The target was the monooxygenase YcnE from Pseudomonadota.

Target sequence: MATHMKTTALLKARPGKEGELIALLRSLASNSRSEPGNLRWDLWQDQHDETTFIIDELYSDIDSVQAHRATPHFRNYTSRINELATRTAVTSRPLDVVS

Starting nanobody, numbered sequentially along the chain: EVQLVESGGGVVQPGGSLRLSCAASGFTGSAGVMYWYRQAAGIERELIASITRGGYPNYVDSVKGRFTISRDNSENTMYLQMNSLRAEDTGLYYCAKLPEGVYLDDDDPWIELAVWGQGTLVTVSS

Predicted structure:
Amino acid sequence: MATHMKTTALLKARPGKEGELIALLRSLASNSRSEPGNLRWDLWQDQHDETTFIIDELYSDIDSVQAHRATPHFRNYTSRINELATRTAVTSRPLDVVS
Amino acid sequence: EVQLVESGGGVVQPGGSLRLSCAASGFTGSAGVMYWYRQAAGIERELIASITRGGYPNYVDSVKGRFTISRDNSENTMYLQMNSLRAEDTGLYYCAKLPEGVYLDDDDPWIELAVWGQGTLVTVSS
């Protein structure tokens, strides 16, 4: 049985780059949500620090994550992200998940 | 050793159709995600479609509605049905997959880690 996979990313915009970062993330969101294996792609902003963002992604299985990583929209994102933000991302399998 | 062999390329008129095949051999586990890339002269290879083991296809916008990717897991073969071909579809078509047991992180160099075939040439001439 296929196991859902979650990607969580924490981003901190570099000074003056918030607008460009949000534009890049919104474009990535649109394209990622259209992938058949993507179940969720949500962008969240820190309640107090407007330069800090969380991406909450969910995929049907590990293959869907690997397919996502090969897409032009993901490659464009990775080519530009380091000049706009610091980024930490983790892809996880369920350990103790209700739904 | 893992080998990928493309076939089915050729010369067609605009509006024509071709069906490409990619036979994968030399691995003992799951084939994983399989990919089609194309390379026009003077340009880097670009992803055009992918398909998961479970049959989830992905397409880039320029081929959506015209190309259909499929796979036969029992034969470890992937196909690309190309309809309504245009001059800009001209190029060398490659299949690719990751080596057995390899899972990429976001920053890993995909092109350098993937296994590639030799390519099959598609020419769309008016």

The structures and all effects on binding below came from a structure prediction model, so they are presumably sensible estimates, but none was measured.

The first design carried S50F in CDR2 and ranked far worse than the starting nanobody, which remained the template for further mutations. The small serine had only grazed A67 on a target helix, and with phenylalanine the nanobody could not be placed reliably. An aromatic ring probably needed more room than this spot offered.

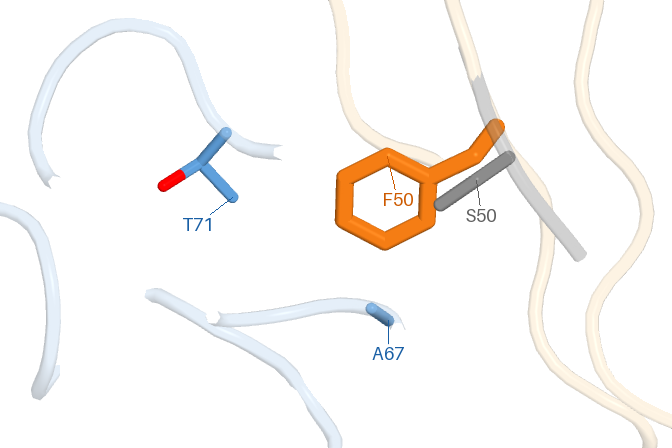
S50F beside target A67 and T71, with the old side chain in gray, the new one in orange and target residues in blue. Each close-up shows one of several predicted models, with close polar atoms joined by dashes; a bond that most other predictions lack is treated as absent in the text.

With V33A in CDR1, predicted binding was much weaker. Valine had packed against target D63, whereas the alanine variant gave no dependable complex. Removing two methyl groups may have left a gap where the surfaces had fitted closely.

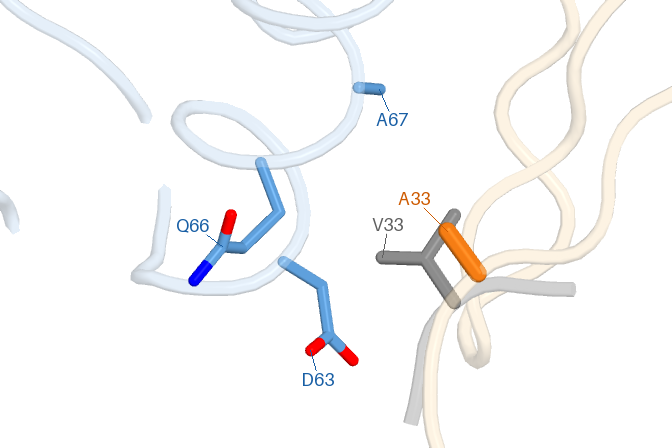
V33A with target D63, Q66 and A67.

R53K, in CDR2, scored far below the template. Arginine had engaged target D63 through a salt bridge, packing and a backbone hydrogen bond. Lysine kept the positive charge, yet its binding mode was uncertain. Charge alone was apparently not enough, and a flexible chain ending in an amine may have fitted this site poorly.

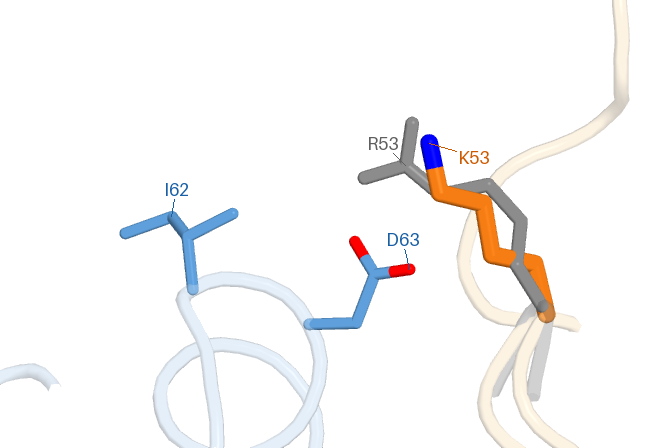
R53K with target I62 and D63.

Predicted affinity decreased sharply with N58K, also in CDR2. Asparagine had lightly touched target E35 and P36 in a loop and A67 in a helix. Lysine might have been expected to pair with the glutamate, but no trustworthy arrangement emerged, perhaps because the longer side chain was hard to fit between loop and helix.

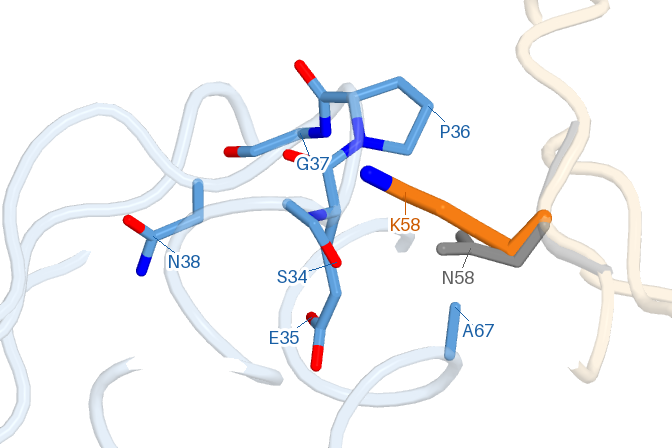
N58K laid onto the template's pose, with target residues S34 through N38 and A67.

The design with P109D in CDR3 ranked better and became the template. Neither proline nor aspartate made a lasting contact with the target. Nearby, binder L104 gained packing against target R69, while binder W110 lost its packing on target A70. Proline restricts the backbone, so replacing it may have let the loop settle differently, although the added negative charge could also have mattered.

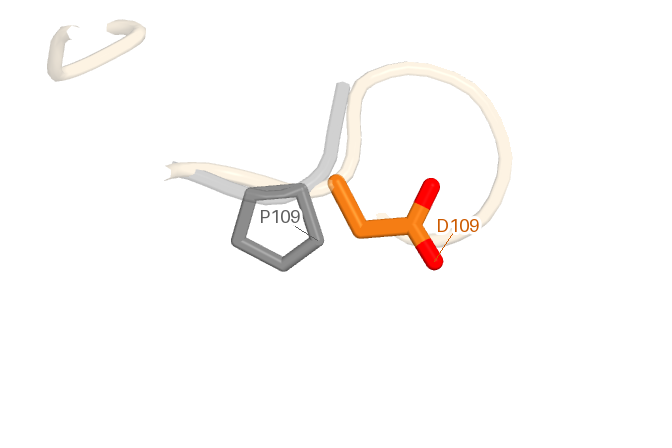
P109D, with no target residue close enough to be drawn.

On this new template, V33P was predicted to bind much more weakly. Valine's packing on target D63 gave way to a complex too uncertain to interpret. Proline is close to valine in size, but it lacks a backbone amide hydrogen and could have distorted this end of CDR1.

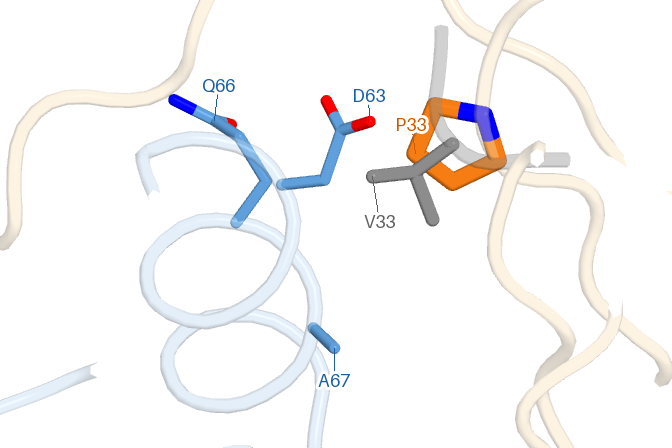
V33P with target D63, Q66 and A67.

W110L in CDR3 increased predicted affinity greatly, and the template from here on carried both P109D and W110L. Tryptophan had no longer been in steady contact with the target, and leucine only brushed target A70. Binder Y35 also lost its hydrogen bond to the backbone of target Q66. These contacts did not explain so large a gain. One possibility is that removing a bulky ring let the rest of CDR3 sit more comfortably against the helix.

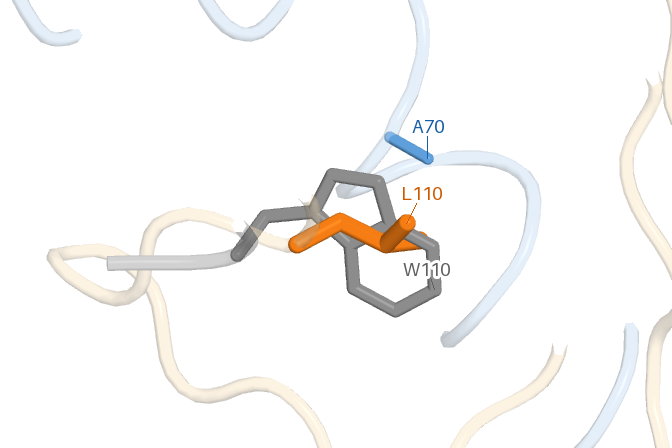
W110L with target A70.

L104N, in CDR3, ranked far worse than the updated template. Leucine had packed on target R69 and A70 and formed backbone hydrogen bonds with target Q66 and R69. Asparagine kept the interactions with R69 but lost those with Q66 and A70. New packing of binder L98 on Q66 evidently did not compensate. A polar amide was probably a poor substitute for leucine against the methyl group of A70.

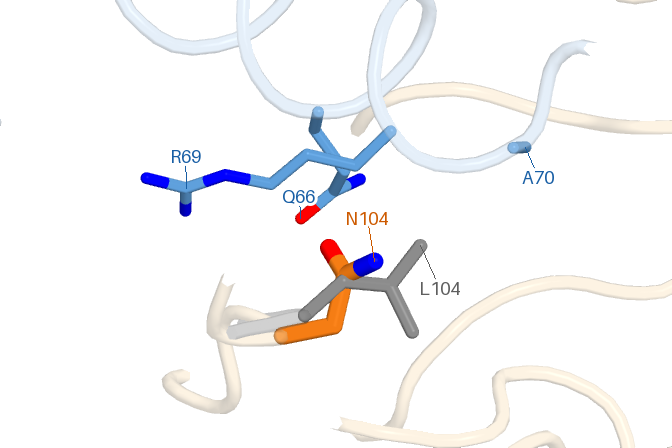
L104N with target Q66, R69 and A70.

At the same position, L104D made predicted binding much weaker. Where leucine had lain along target R69 and A70, aspartate yielded no reliable pose. The nearby arginine offered an opposite charge, but the position seemed to call for nonpolar packing, and stripping water from a carboxylate is costly.

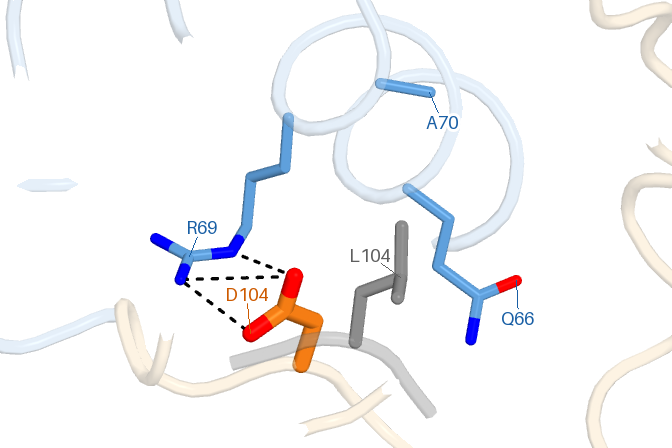
L104D with target Q66, R69 and A70.

Another CDR3 mutation, L98N, scored far below the template. Leucine had made only glancing contact with target Q66, and asparagine formed a hydrogen bond to it. However, binder L104 lost its packing on target R69 and A70. The new bond may have come at the expense of the loop's fit, which shows why a gained contact has to be weighed against changes elsewhere.

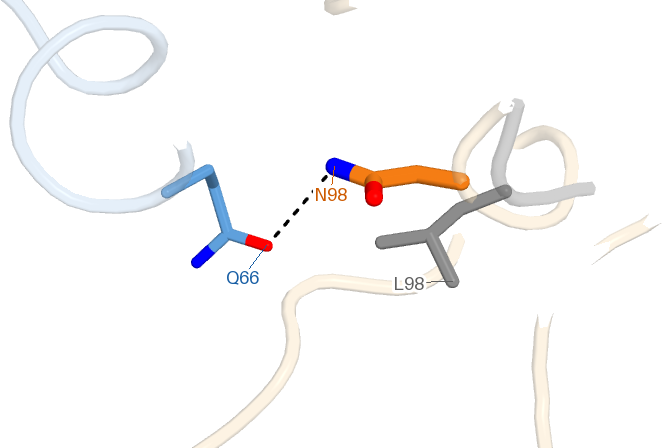
L98N with target Q66.

Back in CDR1, V33Y caused a large decrease in predicted affinity. Valine had rested on target D63, and with tyrosine the nanobody had no well-defined placement. The ring probably crowded the helix. Together with the alanine and proline designs, this suggested a site sensitive to both size and shape.

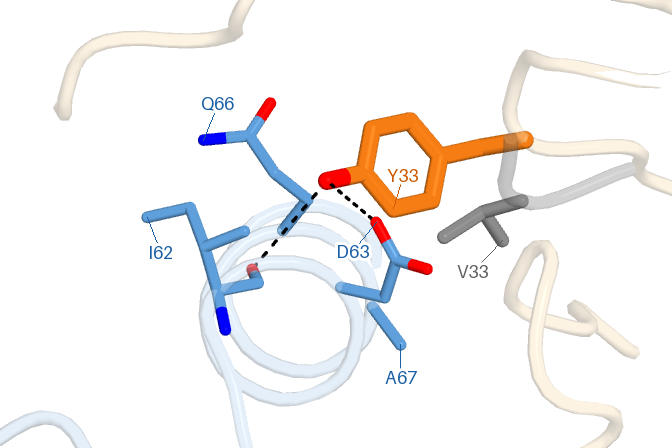
V33Y with target I62, D63, Q66 and A67.

Y35P, also in CDR1, ranked far worse. Tyrosine had packed on target A70, but proline made no stable contact and the nanobody shifted. Binder V33 and R53 lost their packing on target D63, as did framework residue L47 on target A70. Binder T52, N58 and Y103 picked up contacts with target A67, T71 and R69, respectively. Losing the ring and putting proline into a β-strand could each have unsettled the binding face.

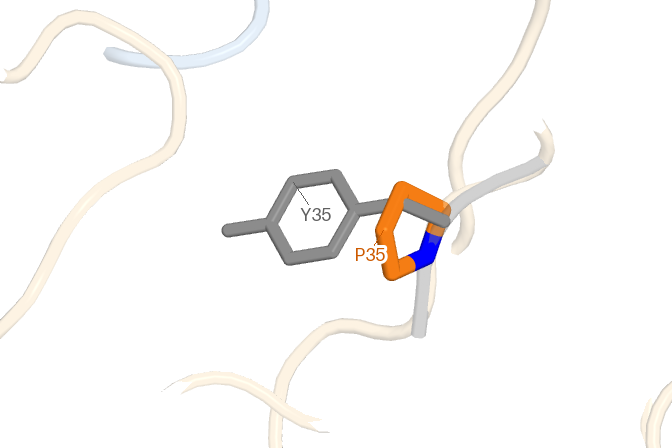
Y35P with the template laid onto the new pose and no target residue close enough to be drawn.

The L104I design was predicted to bind far more weakly. Leucine had supplied packing on target R69 and A70 alongside its backbone hydrogen bonds, while isoleucine left the complex unresolved. The two are isomers of similar hydrophobicity, so shape was the likely cause. Isoleucine branches next to the backbone, where it could have hindered a close approach to the helix.

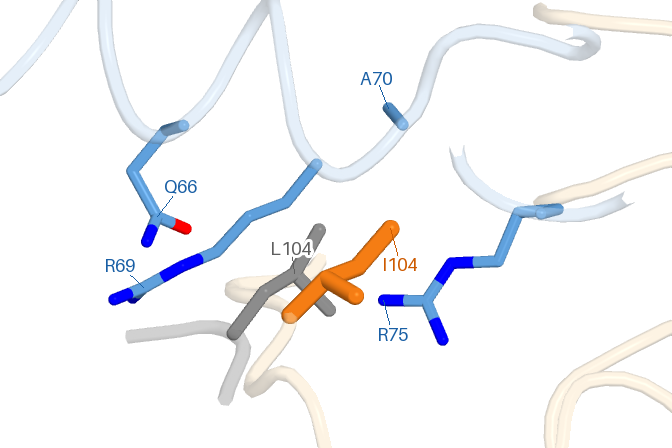
L104I with target Q66, R69, A70 and R75.

Reversing a CDR3 charge with D106R decreased predicted affinity steeply. Aspartate had formed salt bridges with target R69 and R87 and packed on target F74. Arginine still touched F74 and also reached target A89, but it gave up the salt bridges and brought a positive charge close to R87. Trading attraction for repulsion most likely outweighed the extra packing.

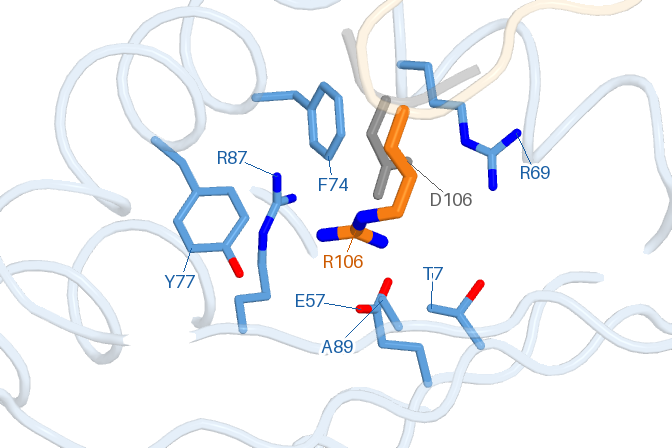
D106R among target residues including R69, F74, R87 and A89.

Y103V, in CDR3, scored far below the template. The tyrosine had packed against target I62 and Q66, whereas valine scarcely reached target Q66 and R69. Although hydrophobic, valine seemed too short to cover the same stretch of helix.

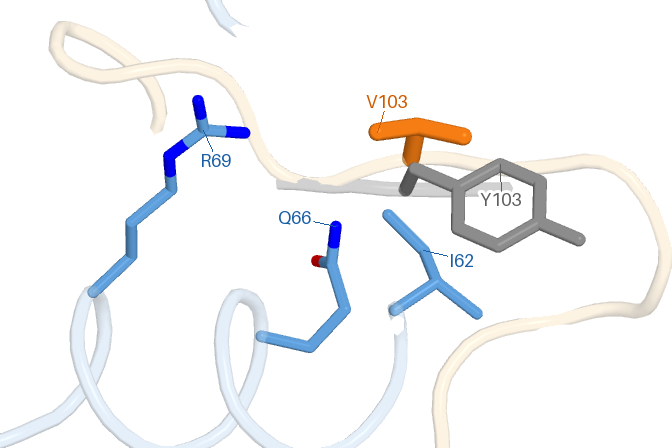
Y103V with target I62, Q66 and R69.

With Y103T, predicted binding was weaker than the template's. Threonine lost the packing on target I62 and kept only a faint contact with target Q66, again suggesting that the ring's reach mattered. The penalty was smaller than for the similarly shaped valine, a difference the contacts did not explain.

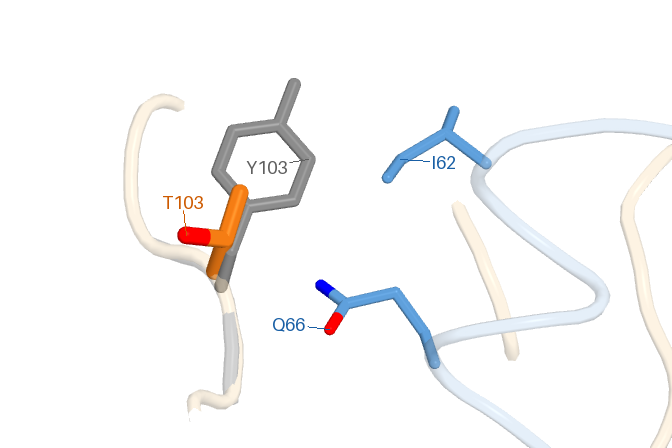
Y103T with target I62 and Q66.

V33P was then repeated, now in the presence of W110L, and again ranked far worse. As before, replacing the valine that packed on target D63 left no credible binding mode. The more favorable CDR3 evidently could not offset proline in CDR1.

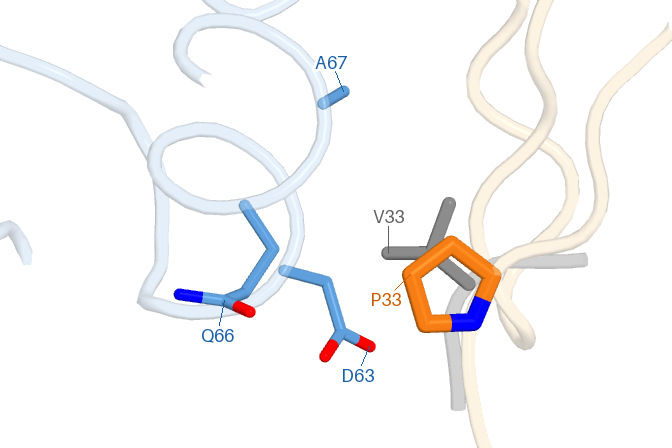
The repeated V33P mutation with target D63, Q66 and A67.

R53S in CDR2 left predicted affinity about unchanged and was not carried forward. Serine kept the backbone hydrogen bond to target D63 and replaced arginine's salt bridge and packing with another hydrogen bond to that residue. Binder V33 also gained packing on target A67. Since lysine had fared so poorly here, suitable hydrogen bonding to D63 appeared to matter more than positive charge.

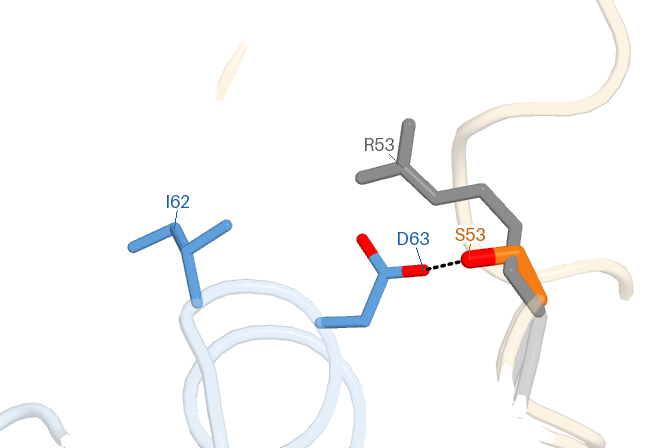
R53S with target I62 and D63.

The design with Y103K was predicted to bind much more weakly. Lysine retained tyrosine's packing on target Q66 but not on I62, and the nanobody moved. Binder V33 slid from target D63 to A67, and binder L47 from target A70 to P72. Binder T52 lost its packing on D63, while binder Y56 gained a hydrogen bond to the backbone of target S34. A long, charged chain apparently could not stand in for the broad ring.

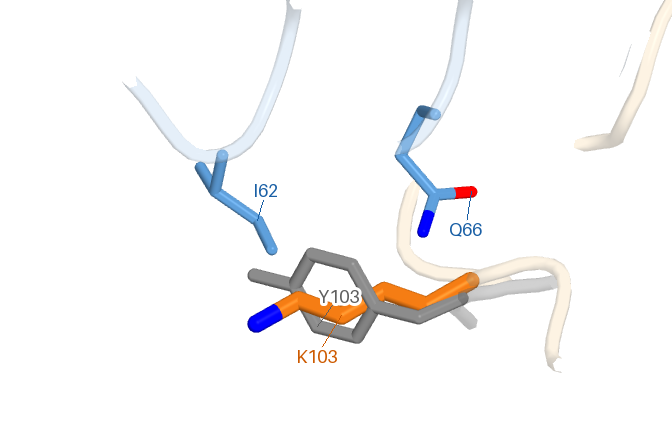
Y103K with target I62 and Q66.

The best design overall combined P109D and W110L. It ranked far better than the starting nanobody, and its interface was predicted with confidence.

Final sequence: EVQLVESGGGVVQPGGSLRLSCAASGFTGSAGVMYWYRQAAGIERELIASITRGGYPNYVDSVKGRFTISRDNSENTMYLQMNSLRAEDTGLYYCAKLPEGVYLDDDDDLIELAVWGQGTLVTVSS

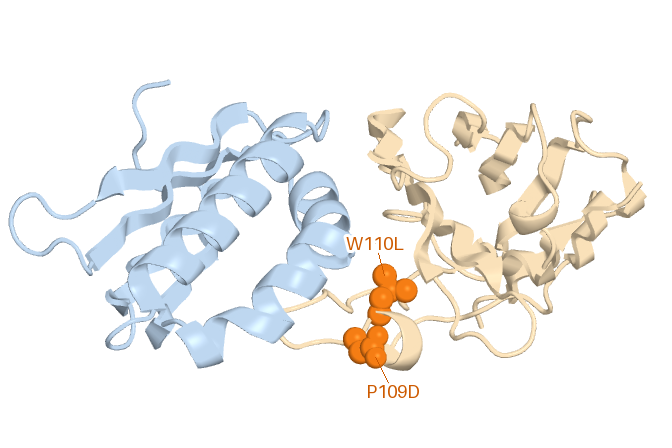
The whole final complex, with the target in pale blue, the nanobody in pale orange and the side chains changed by P109D and W110L as orange spheres.

Taken together, the predictions favored a binder that fitted closely along the target's helical surface from I62 to A70 and placed a negative charge beside target R69 and R87. In CDR3, that meant a broad aromatic side chain at 103 against target I62 and Q66, leucine at 104 for packing and backbone hydrogen bonds, and aspartate at 106 for the salt bridges. Leucine at 98, aspartate at 109 and leucine at 110 were preferred despite little direct contact, possibly because they shaped the loop.

Elsewhere on the binder, the predictions favored a compact valine at 33 against target D63, tyrosine at 35 against target A70, and either arginine or serine at 53 to hydrogen-bond with D63. Serine at 50 and asparagine at 58 outranked the larger residues tried. Binder L47, T52, Y56, P57, V60 and D108 also touched the target in the final model, but their preferences went untested. The changes to avoid, by these predictions, were proline at 33 or 35, large rings at 33 or 50, alanine at 33, lysine at 53, 58 or 103, short side chains at 103, polar or β-branched replacements for L104, and a positive charge at 106.